# Shaping a minibinder against a UPF0033 protein

Our target is a UPF0033 domain-containing protein from Gammaproteobacteria, and the site we are looking at is a mostly helical surface with a loop at its edge.

Here is the target: MNDPNQQLPRIAYEEITTHVVTTDVDASGLRCPLPLLRAKQTLRELASGELLRVRATDAGSVRDFYAFAEISGHALEGFCEQDGCYLYLLRKK

And here is our starting binder, 89 residues long: NDNMGVSRRERRELARETKRIAREQPRRMRRKFERAIRRLRRLLRREEITAEEVREVLGRLVFLLIMSDDPEADRLLEIFMKVFMKLSQ

Predicted starting complex, target first:
């Protein structure tokens, strides 16, 4: 109920952690908006269609990554929240 | 208070960078930039401000710069990130 308008593409922890990606970014311990900064910098190095996995520990990153995908056109293809860890799969447009 | 507050040097740096972003702000999301800039200017006019108060407003500006897909935003981002990281320590 508290977040019915966010359509996060939730997938299981095992599914997101074993997914084949082009690059991983570890943004653990970073306060927002730094996880998003790291992701954006890494996406610059990727070709269209390549996949990035991001790990963050700041709960505010969920809102940041959702908004970023909406604005940038990069696709948020996976999300998992478990034990204070937030994982994202982003596909470069 | 230099122990808990933002120093005179930091205030001057922020005022300088605020003028810069107001002049060079990316066209994308202009209204959101204008609001965040107004908040920072208002905050900097107070006699005492804390690093946390400034960090919150700067974090919003940094977020907006990240969300912009504009070469000018990337340059401004480098400048504001330096200040943001300093205040976050």
């Amino acid at each position: 109920m508290n977040d019915p308008n966010q359509q996060l593409p939730r997938i299981a922890y095992e599914e997101i952690t074993t997914h084949v990606v082009t690059t991983d970014v570890d943004a653990s311990g970073l306060r927002c908006p730094l996880p998003l900064l790291r992701a954006k910098q890494t996406l610059r190095e990727l070709a269209s269609g390549e996949l990035l996995r991001v790990r963050a520990t700041d709960a505010g990153s969920v809102r940041d990554f959702y908004a970023f995908a909406e604005i940038s056109g990069h696709a948020l293809e996976g999300f998992c929240e478990q034990d204070g860890c937030y994982l994202y799969l982003l596909r470069k447009k | 208070n230099d122990n808990m507050g933002v120093s005179r040097r930091e205030r001057r740096e922020l005022a300088r960078e605020t003028k810069r972003i107001a002049r060079e702000q990316p066209r994308r999301m202009r209204r959101k930039f204008e609001r965040a800039i107004r908040r920072l200017r208002r905050l900097l006019r107070r006699e005492e401000i804390t690093a946390e108060e400034v960090r919150e407003v700067l974090g919003r500006l940094v977020f907006l710069l990240i969300m912009s897909d504009d070469p000018e935003a990337d340059r401004l981002l480098e400048i504001f990130m330096k200040v943001f990281m300093k205040l976050s320590q």

On the target, the loop supplies R31, C32 and P33. The helices offer hydrophobic L34, L36, L37, A67, F68 and I71, along with charged or polar R38, K40, Q41, R44 and D64.

Every structure and outcome here comes from computation, with nothing measured at the bench. Each round makes a swap or two in the running best and compares the result with it.

## Round 1: M67→F

The M67→F variant's predicted affinity is lower than the starting design's. A flexible side chain on binder helix 3 becomes a rigid ring, but neither version settles convincingly on the target, so contacts can't tell us why.

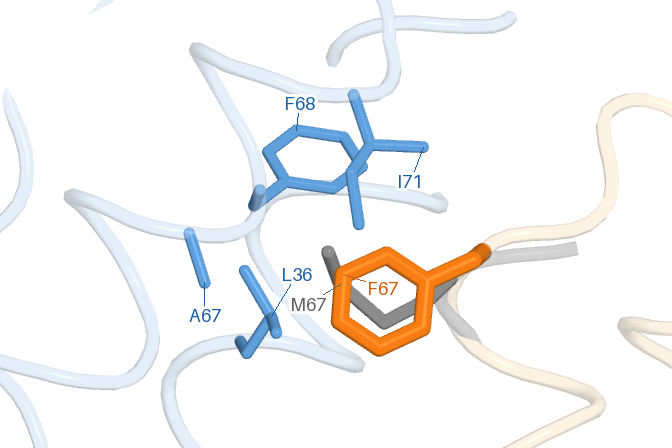
M67→F, with the old side chain in gray, the new one in orange, and target L36, A67, F68 and I71 in blue. Here and below, any dashes link polar atoms that lie close in one sampled model; the description keeps to bonds found in a majority of the models.

## Round 2: R55→Q

The expected effect of R55→Q is that binding gets neither stronger nor weaker. Removing this positive charge from helix 3 leaves the binder's placement uncertain, and we stay with the start.

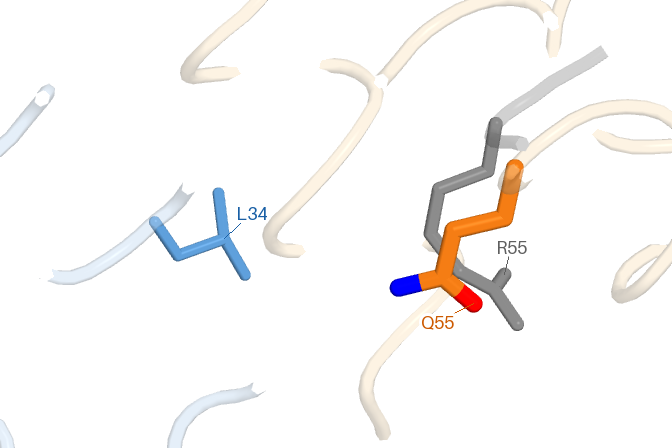
R55→Q near target L34, with the old binder laid onto the new pose.

## Round 3: I66→Y

With I66→Y, the modelled complex seems more loosely bound. Tyrosine brings bulk and a hydroxyl to helix 3, though we have no trustworthy pose in which to judge either.

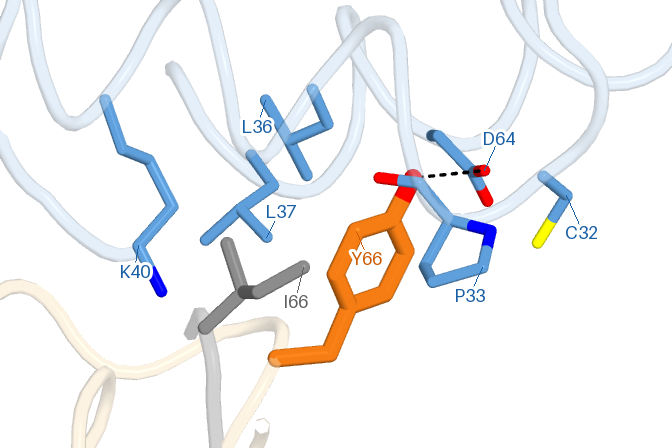
I66→Y among target P33, L36, L37, K40 and D64.

## Round 4: D74→F

For D74→F, computed affinity falls below that of the start. An acid on binder helix 4 becomes a hydrophobic ring, and again the docking is too uncertain to interpret.

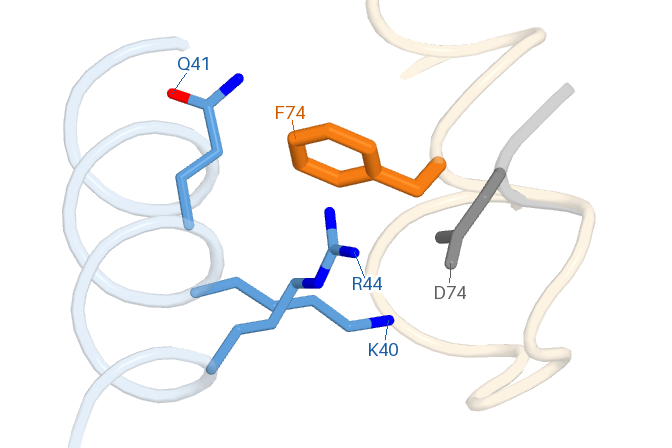
D74→F beside target K40, Q41 and R44.

## Round 5: R55→Y

The predicted effect of R55→Y is much stronger binding, and this becomes the running best. We now have a credible pose, with binder Y55 lying against target R31. An aromatic face suits the flat end of an arginine, whereas the old arginine may have repelled it. Remember that glutamine also removes the charge, to little effect, so the tyrosine itself probably matters.

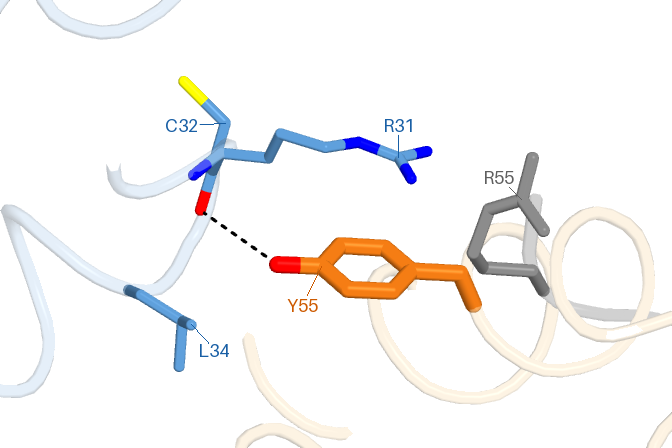
R55→Y beside target R31, C32 and L34.

## Round 6: V62→A + M81→E

With V62→A + M81→E, the modelled complex seems more tightly bound, and we carry both forward. Binder V62 rests on target P33, which the smaller alanine only grazes. On helix 4, M81 lies against target L34, L37 and R38. Glutamate keeps the L37 contact, makes a salt bridge to R38 and hydrogen-bonds to Q41. Binder Y55 also gains a hydrogen bond to the target's C32 backbone. The new polar pairing is an attractive explanation, but we can't separate the two swaps.

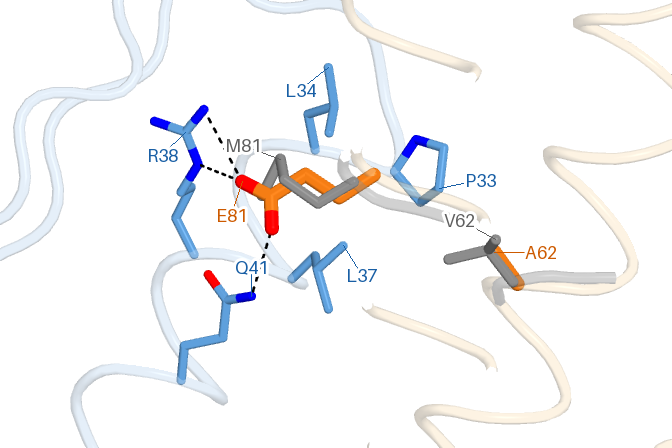
V62→A + M81→E with target P33, L34, L37, R38 and Q41.

## Round 7: Y55→Q

The Y55→Q variant's affinity is predicted to be lower than that of the running best. Tyrosine leans on target R31 and hydrogen-bonds to the backbone of R31 and C32, while glutamine manages only a hydrogen bond to R31. Binder A62 and I66 settle against target P33, apparently without making up for the ring.

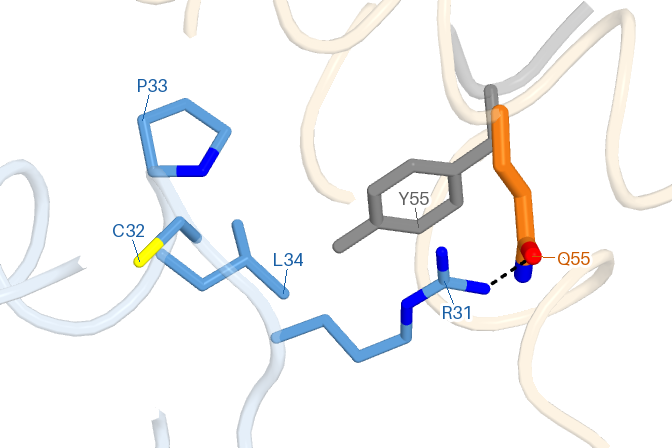
Y55→Q beside target R31, C32, P33 and L34.

## Round 8: L77→V

The expected effect of L77→V is much weaker binding. Both side chains reach from helix 4 to target L37, but the surrounding contacts shift. Binder Y55 loses its bond to target C32, I66 leaves target F68, and F84 leaves target P33. New contacts with target P33, K40 and Q41 don't compensate. Perhaps the shorter, beta-branched valine changes how the whole binder sits.

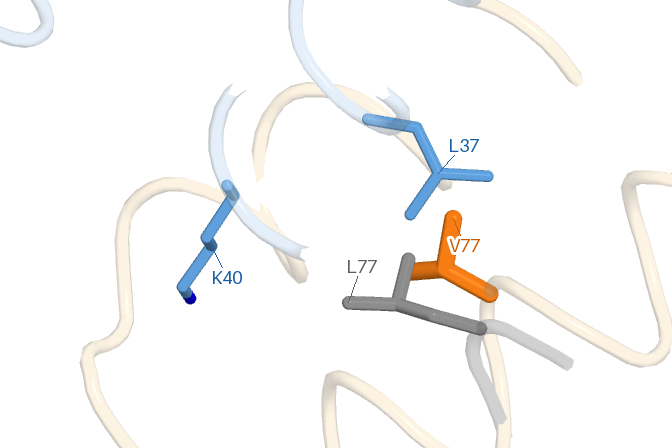
L77→V with target L37 and K40.

## Round 9: Y55→S

With Y55→S, the computed complex seems far more loosely bound. Serine hardly reaches target R31, and the hydrogen bonds to the loop's backbone disappear. So a hydroxyl alone appears insufficient without the ring that holds it out toward the target.

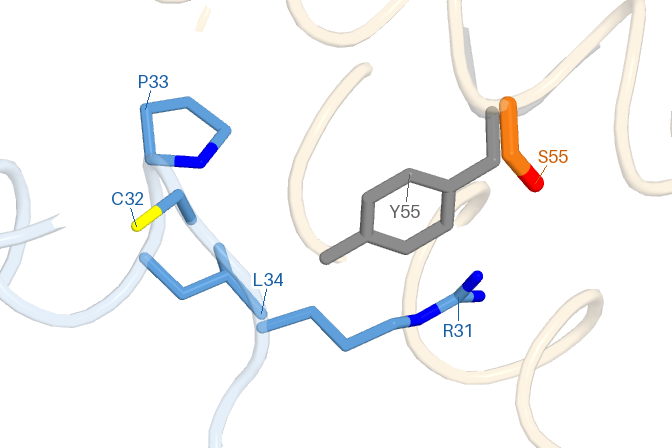
Y55→S beside target R31, C32, P33 and L34.

## Round 10: Q25→M

Predicted affinity for Q25→M is lower than that of the running best. This position lies in a binder loop, and neither residue makes lasting contact with the target, so the interface offers no explanation.

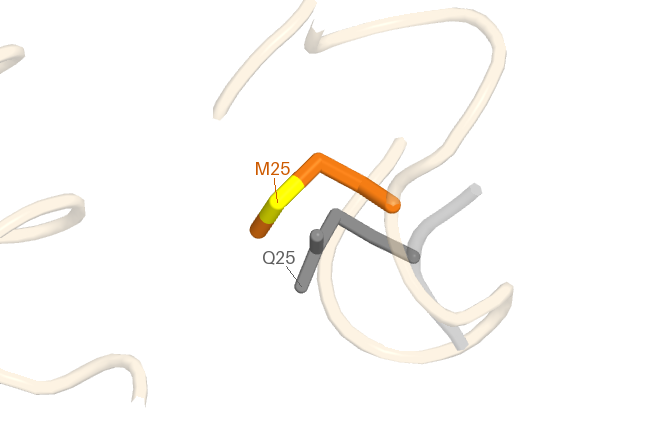
Q25→M, with the old binder laid onto the new pose and no target residue near enough to draw.

## Round 11: F84→Y

The computed effect of F84→Y is that binding weakens. Either ring on helix 4 covers target P33 and L34. Elsewhere, though, binder Y55 loses its hydrogen bonds to the target loop, and binder D74 stops leaning on target R44. Accommodating the extra hydroxyl may nudge the interface out of alignment.

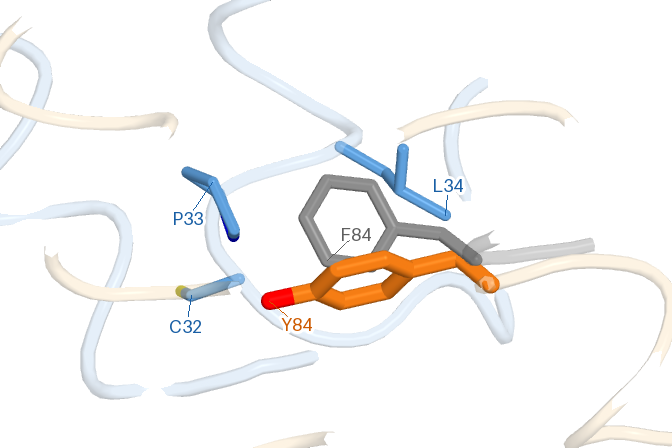
F84→Y with target C32, P33 and L34.

## Round 12: E52→S + E81→M

With E52→S + E81→M, the modelled complex seems much looser. On helix 3, binder E52 forms a salt bridge with target R31, whereas serine finds no stable partner. Methionine at 81 touches target L34 and L37 but gives up the bridge to R38 and the bond to Q41. Losing acids opposite these arginines is a plausible cause, although we can't divide the cost between the swaps.

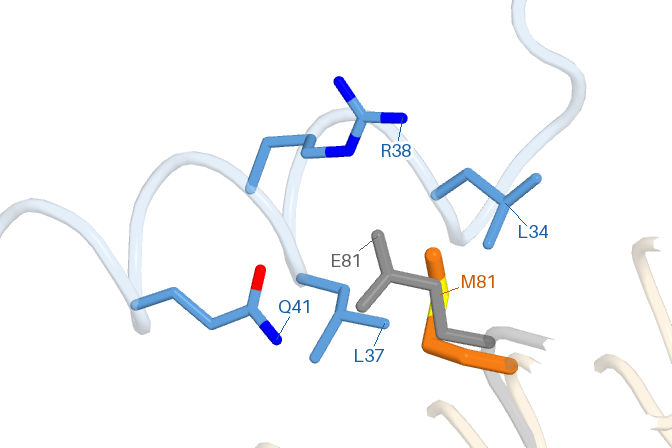
E81→M with target L34, L37, R38 and Q41.

## Round 13: M67→H

The M67→H variant's computed affinity is far below that of the running best. Binder M67 spreads across target A67, F68 and I71. Histidine keeps the last two but loses A67, and binder F63 comes away from target D64. This greasy patch probably suits a flexible, nonpolar chain. That would also fit phenylalanine's result in round 1, uncertain as that pose is.

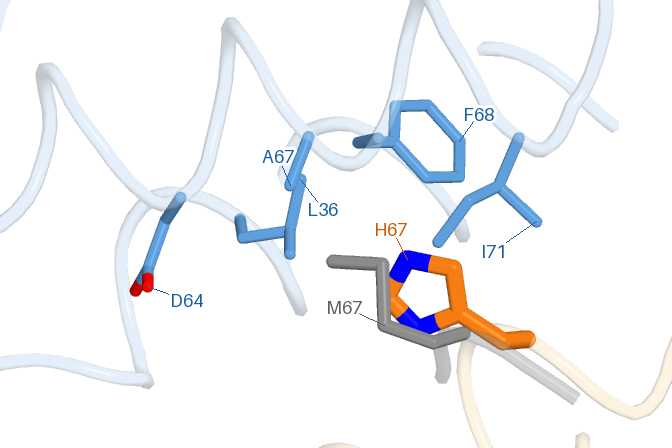
M67→H among target L36, D64, A67, F68 and I71.

## Round 14: E81→D

We expect E81→D to leave binding about where it is, so glutamate stays. Aspartate still touches target L37 and bridges to R38, though the hydrogen bond to Q41 goes. That suggests the charge matters more here than the exact reach.

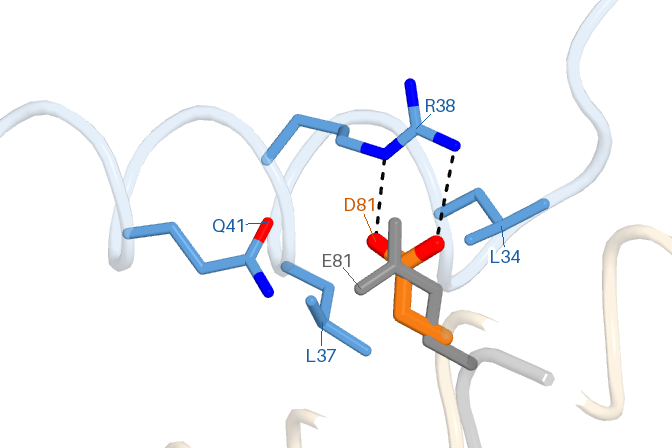
E81→D with target L34, L37, R38 and Q41.

## Round 15: I66→S + D74→R

With I66→S + D74→R, the predicted complex seems far more loosely bound, and its pose is no longer reliable. Before the swaps, binder I66 nestles among target L36, L37, K40 and F68, while D74 forms a salt bridge with target R44. Serine removes hydrophobic bulk, and arginine puts a positive charge where it would face another. Either or both could be responsible.

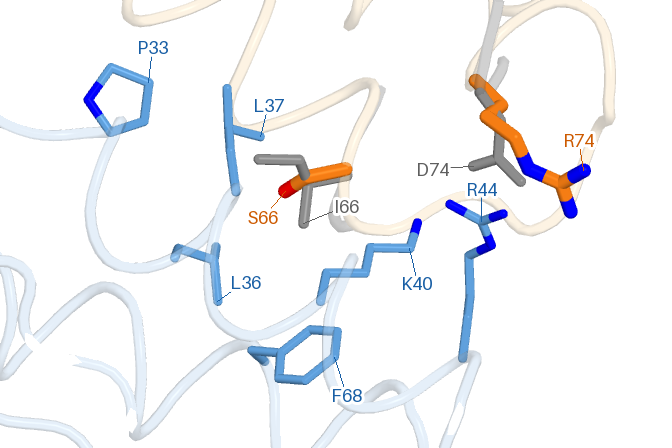
I66→S + D74→R with target L36, L37, K40, R44 and F68.

## Round 16: S68→L

The S68→L variant's predicted affinity is higher, making it the new running best. In this binder loop, serine has no consistent contact with the target, whereas L68 hydrogen-bonds to target K40 through its backbone. Leucine's side chain can't make such a bond, so it may help indirectly, by shaping the loop.

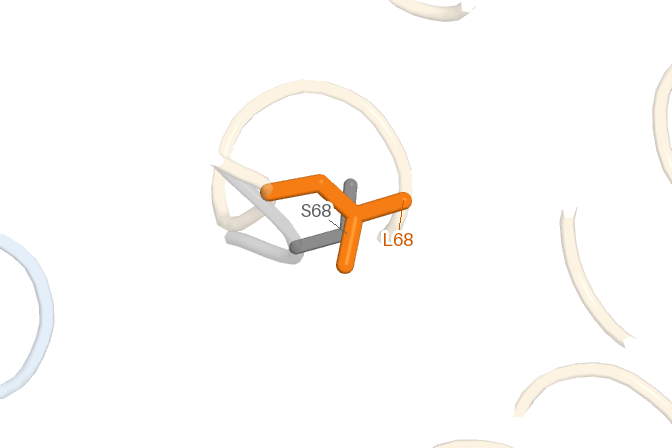
S68→L, with no target residue near enough to draw.

## Round 17: F63→K

The modelled effect of F63→K is little change in binding, and we keep phenylalanine. On helix 3, that ring lies against target L36 and D64. Lysine instead touches target P33 and forms a salt bridge with D64, but it also approaches the target's positive R63. The gains and costs may roughly cancel.

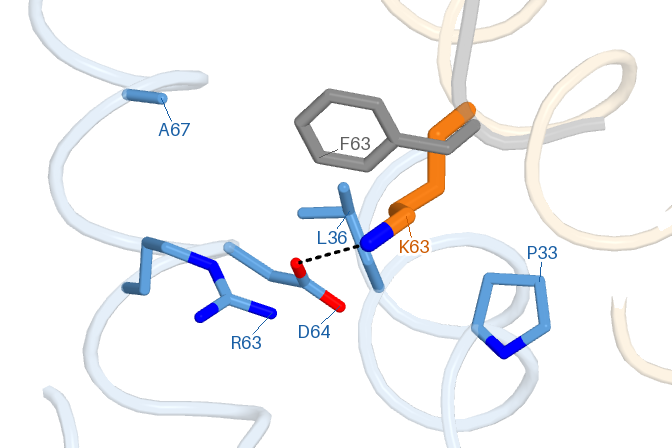
F63→K among target P33, L36, R63, D64 and A67.

## Round 18: R11→I

With R11→I, the computed complex seems more tightly bound, so we carry the swap forward. Neither residue on binder helix 1 holds a contact with the target. An effect on the binder's own fold is possible, but the contacts don't explain this result.

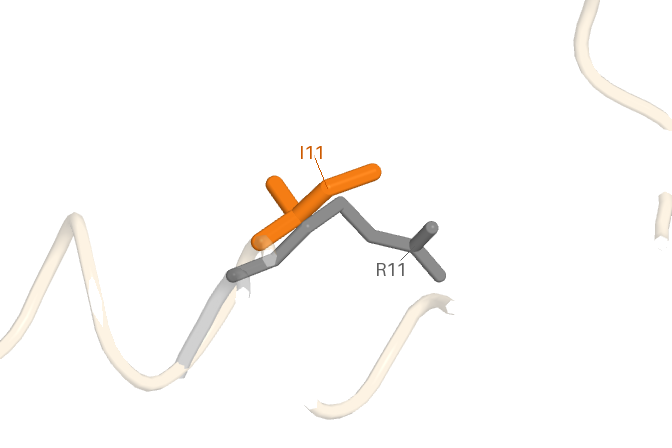
R11→I, with no target residue close enough to show.

## Round 19: I66→D

Affinity for I66→D is predicted to be far lower than that of the running best. Aspartate gains a salt bridge to target K40 and still touches L36, but it loses L37 and F68. Binder L68 also loses its bond to target K40, and E81 slips off target L37. A new charge pair seems poor payment for putting an acid in a hydrophobic patch.

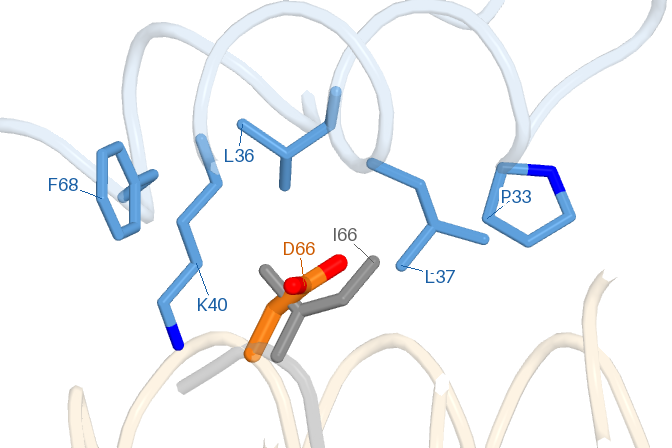
I66→D among target P33, L36, L37, K40 and F68.

## R11→I + R55→Y + V62→A + S68→L + M81→E

Our overall best is the design from round 18, which carries these five swaps. It has a confidently modelled interface and is predicted to bind far better than the start.

Here is its sequence: NDNMGVSRREIRELARETKRIAREQPRRMRRKFERAIRRLRRLLRREEITAEEVYEVLGRLAFLLIMLDDPEADRLLEIFEKVFMKLSQ

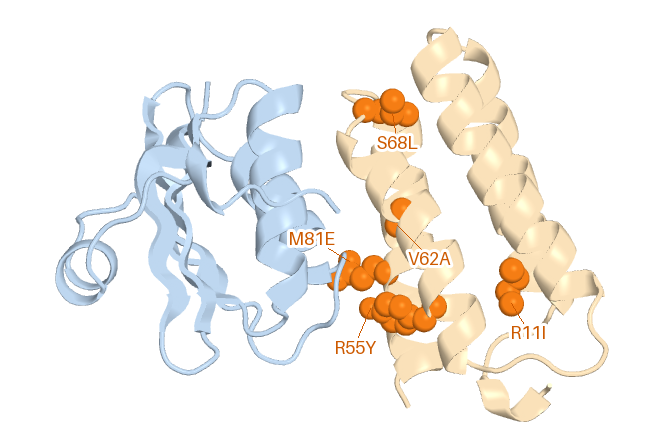
The whole final complex, with the target in pale blue, the binder in pale orange and the side chains changed from the start as orange spheres.

So what does this target want from a binder? The predictions favor a hydrophobic center presented by helices 3 and 4. Binder I66 meets target L36, L37 and F68, and a flexible M67 covers target F68 and I71. Binder L77 rests on target L37, and F84 on target P33 and L34. At binder position 55, the preferred residue among those tried is tyrosine, with its ring against target R31 and hydrogen bonds to the loop's backbone.

Around that center, the predictions favor acids facing the target's positive residues: binder E52 opposite R31, D74 opposite K40 and R44, and either glutamate or aspartate at 81 opposite R38. They also favor leucine at 68, whose backbone meets target K40, while binder position 63 accepts phenylalanine or lysine. Away from the interface, they prefer binder I11 and Q25 for reasons we can't see.

What they steer us away from is shortening binder L77, adding a hydroxyl to F84, replacing M67 with a ring, giving up the tyrosine at 55, or making position 66 polar, even when that buys a salt bridge.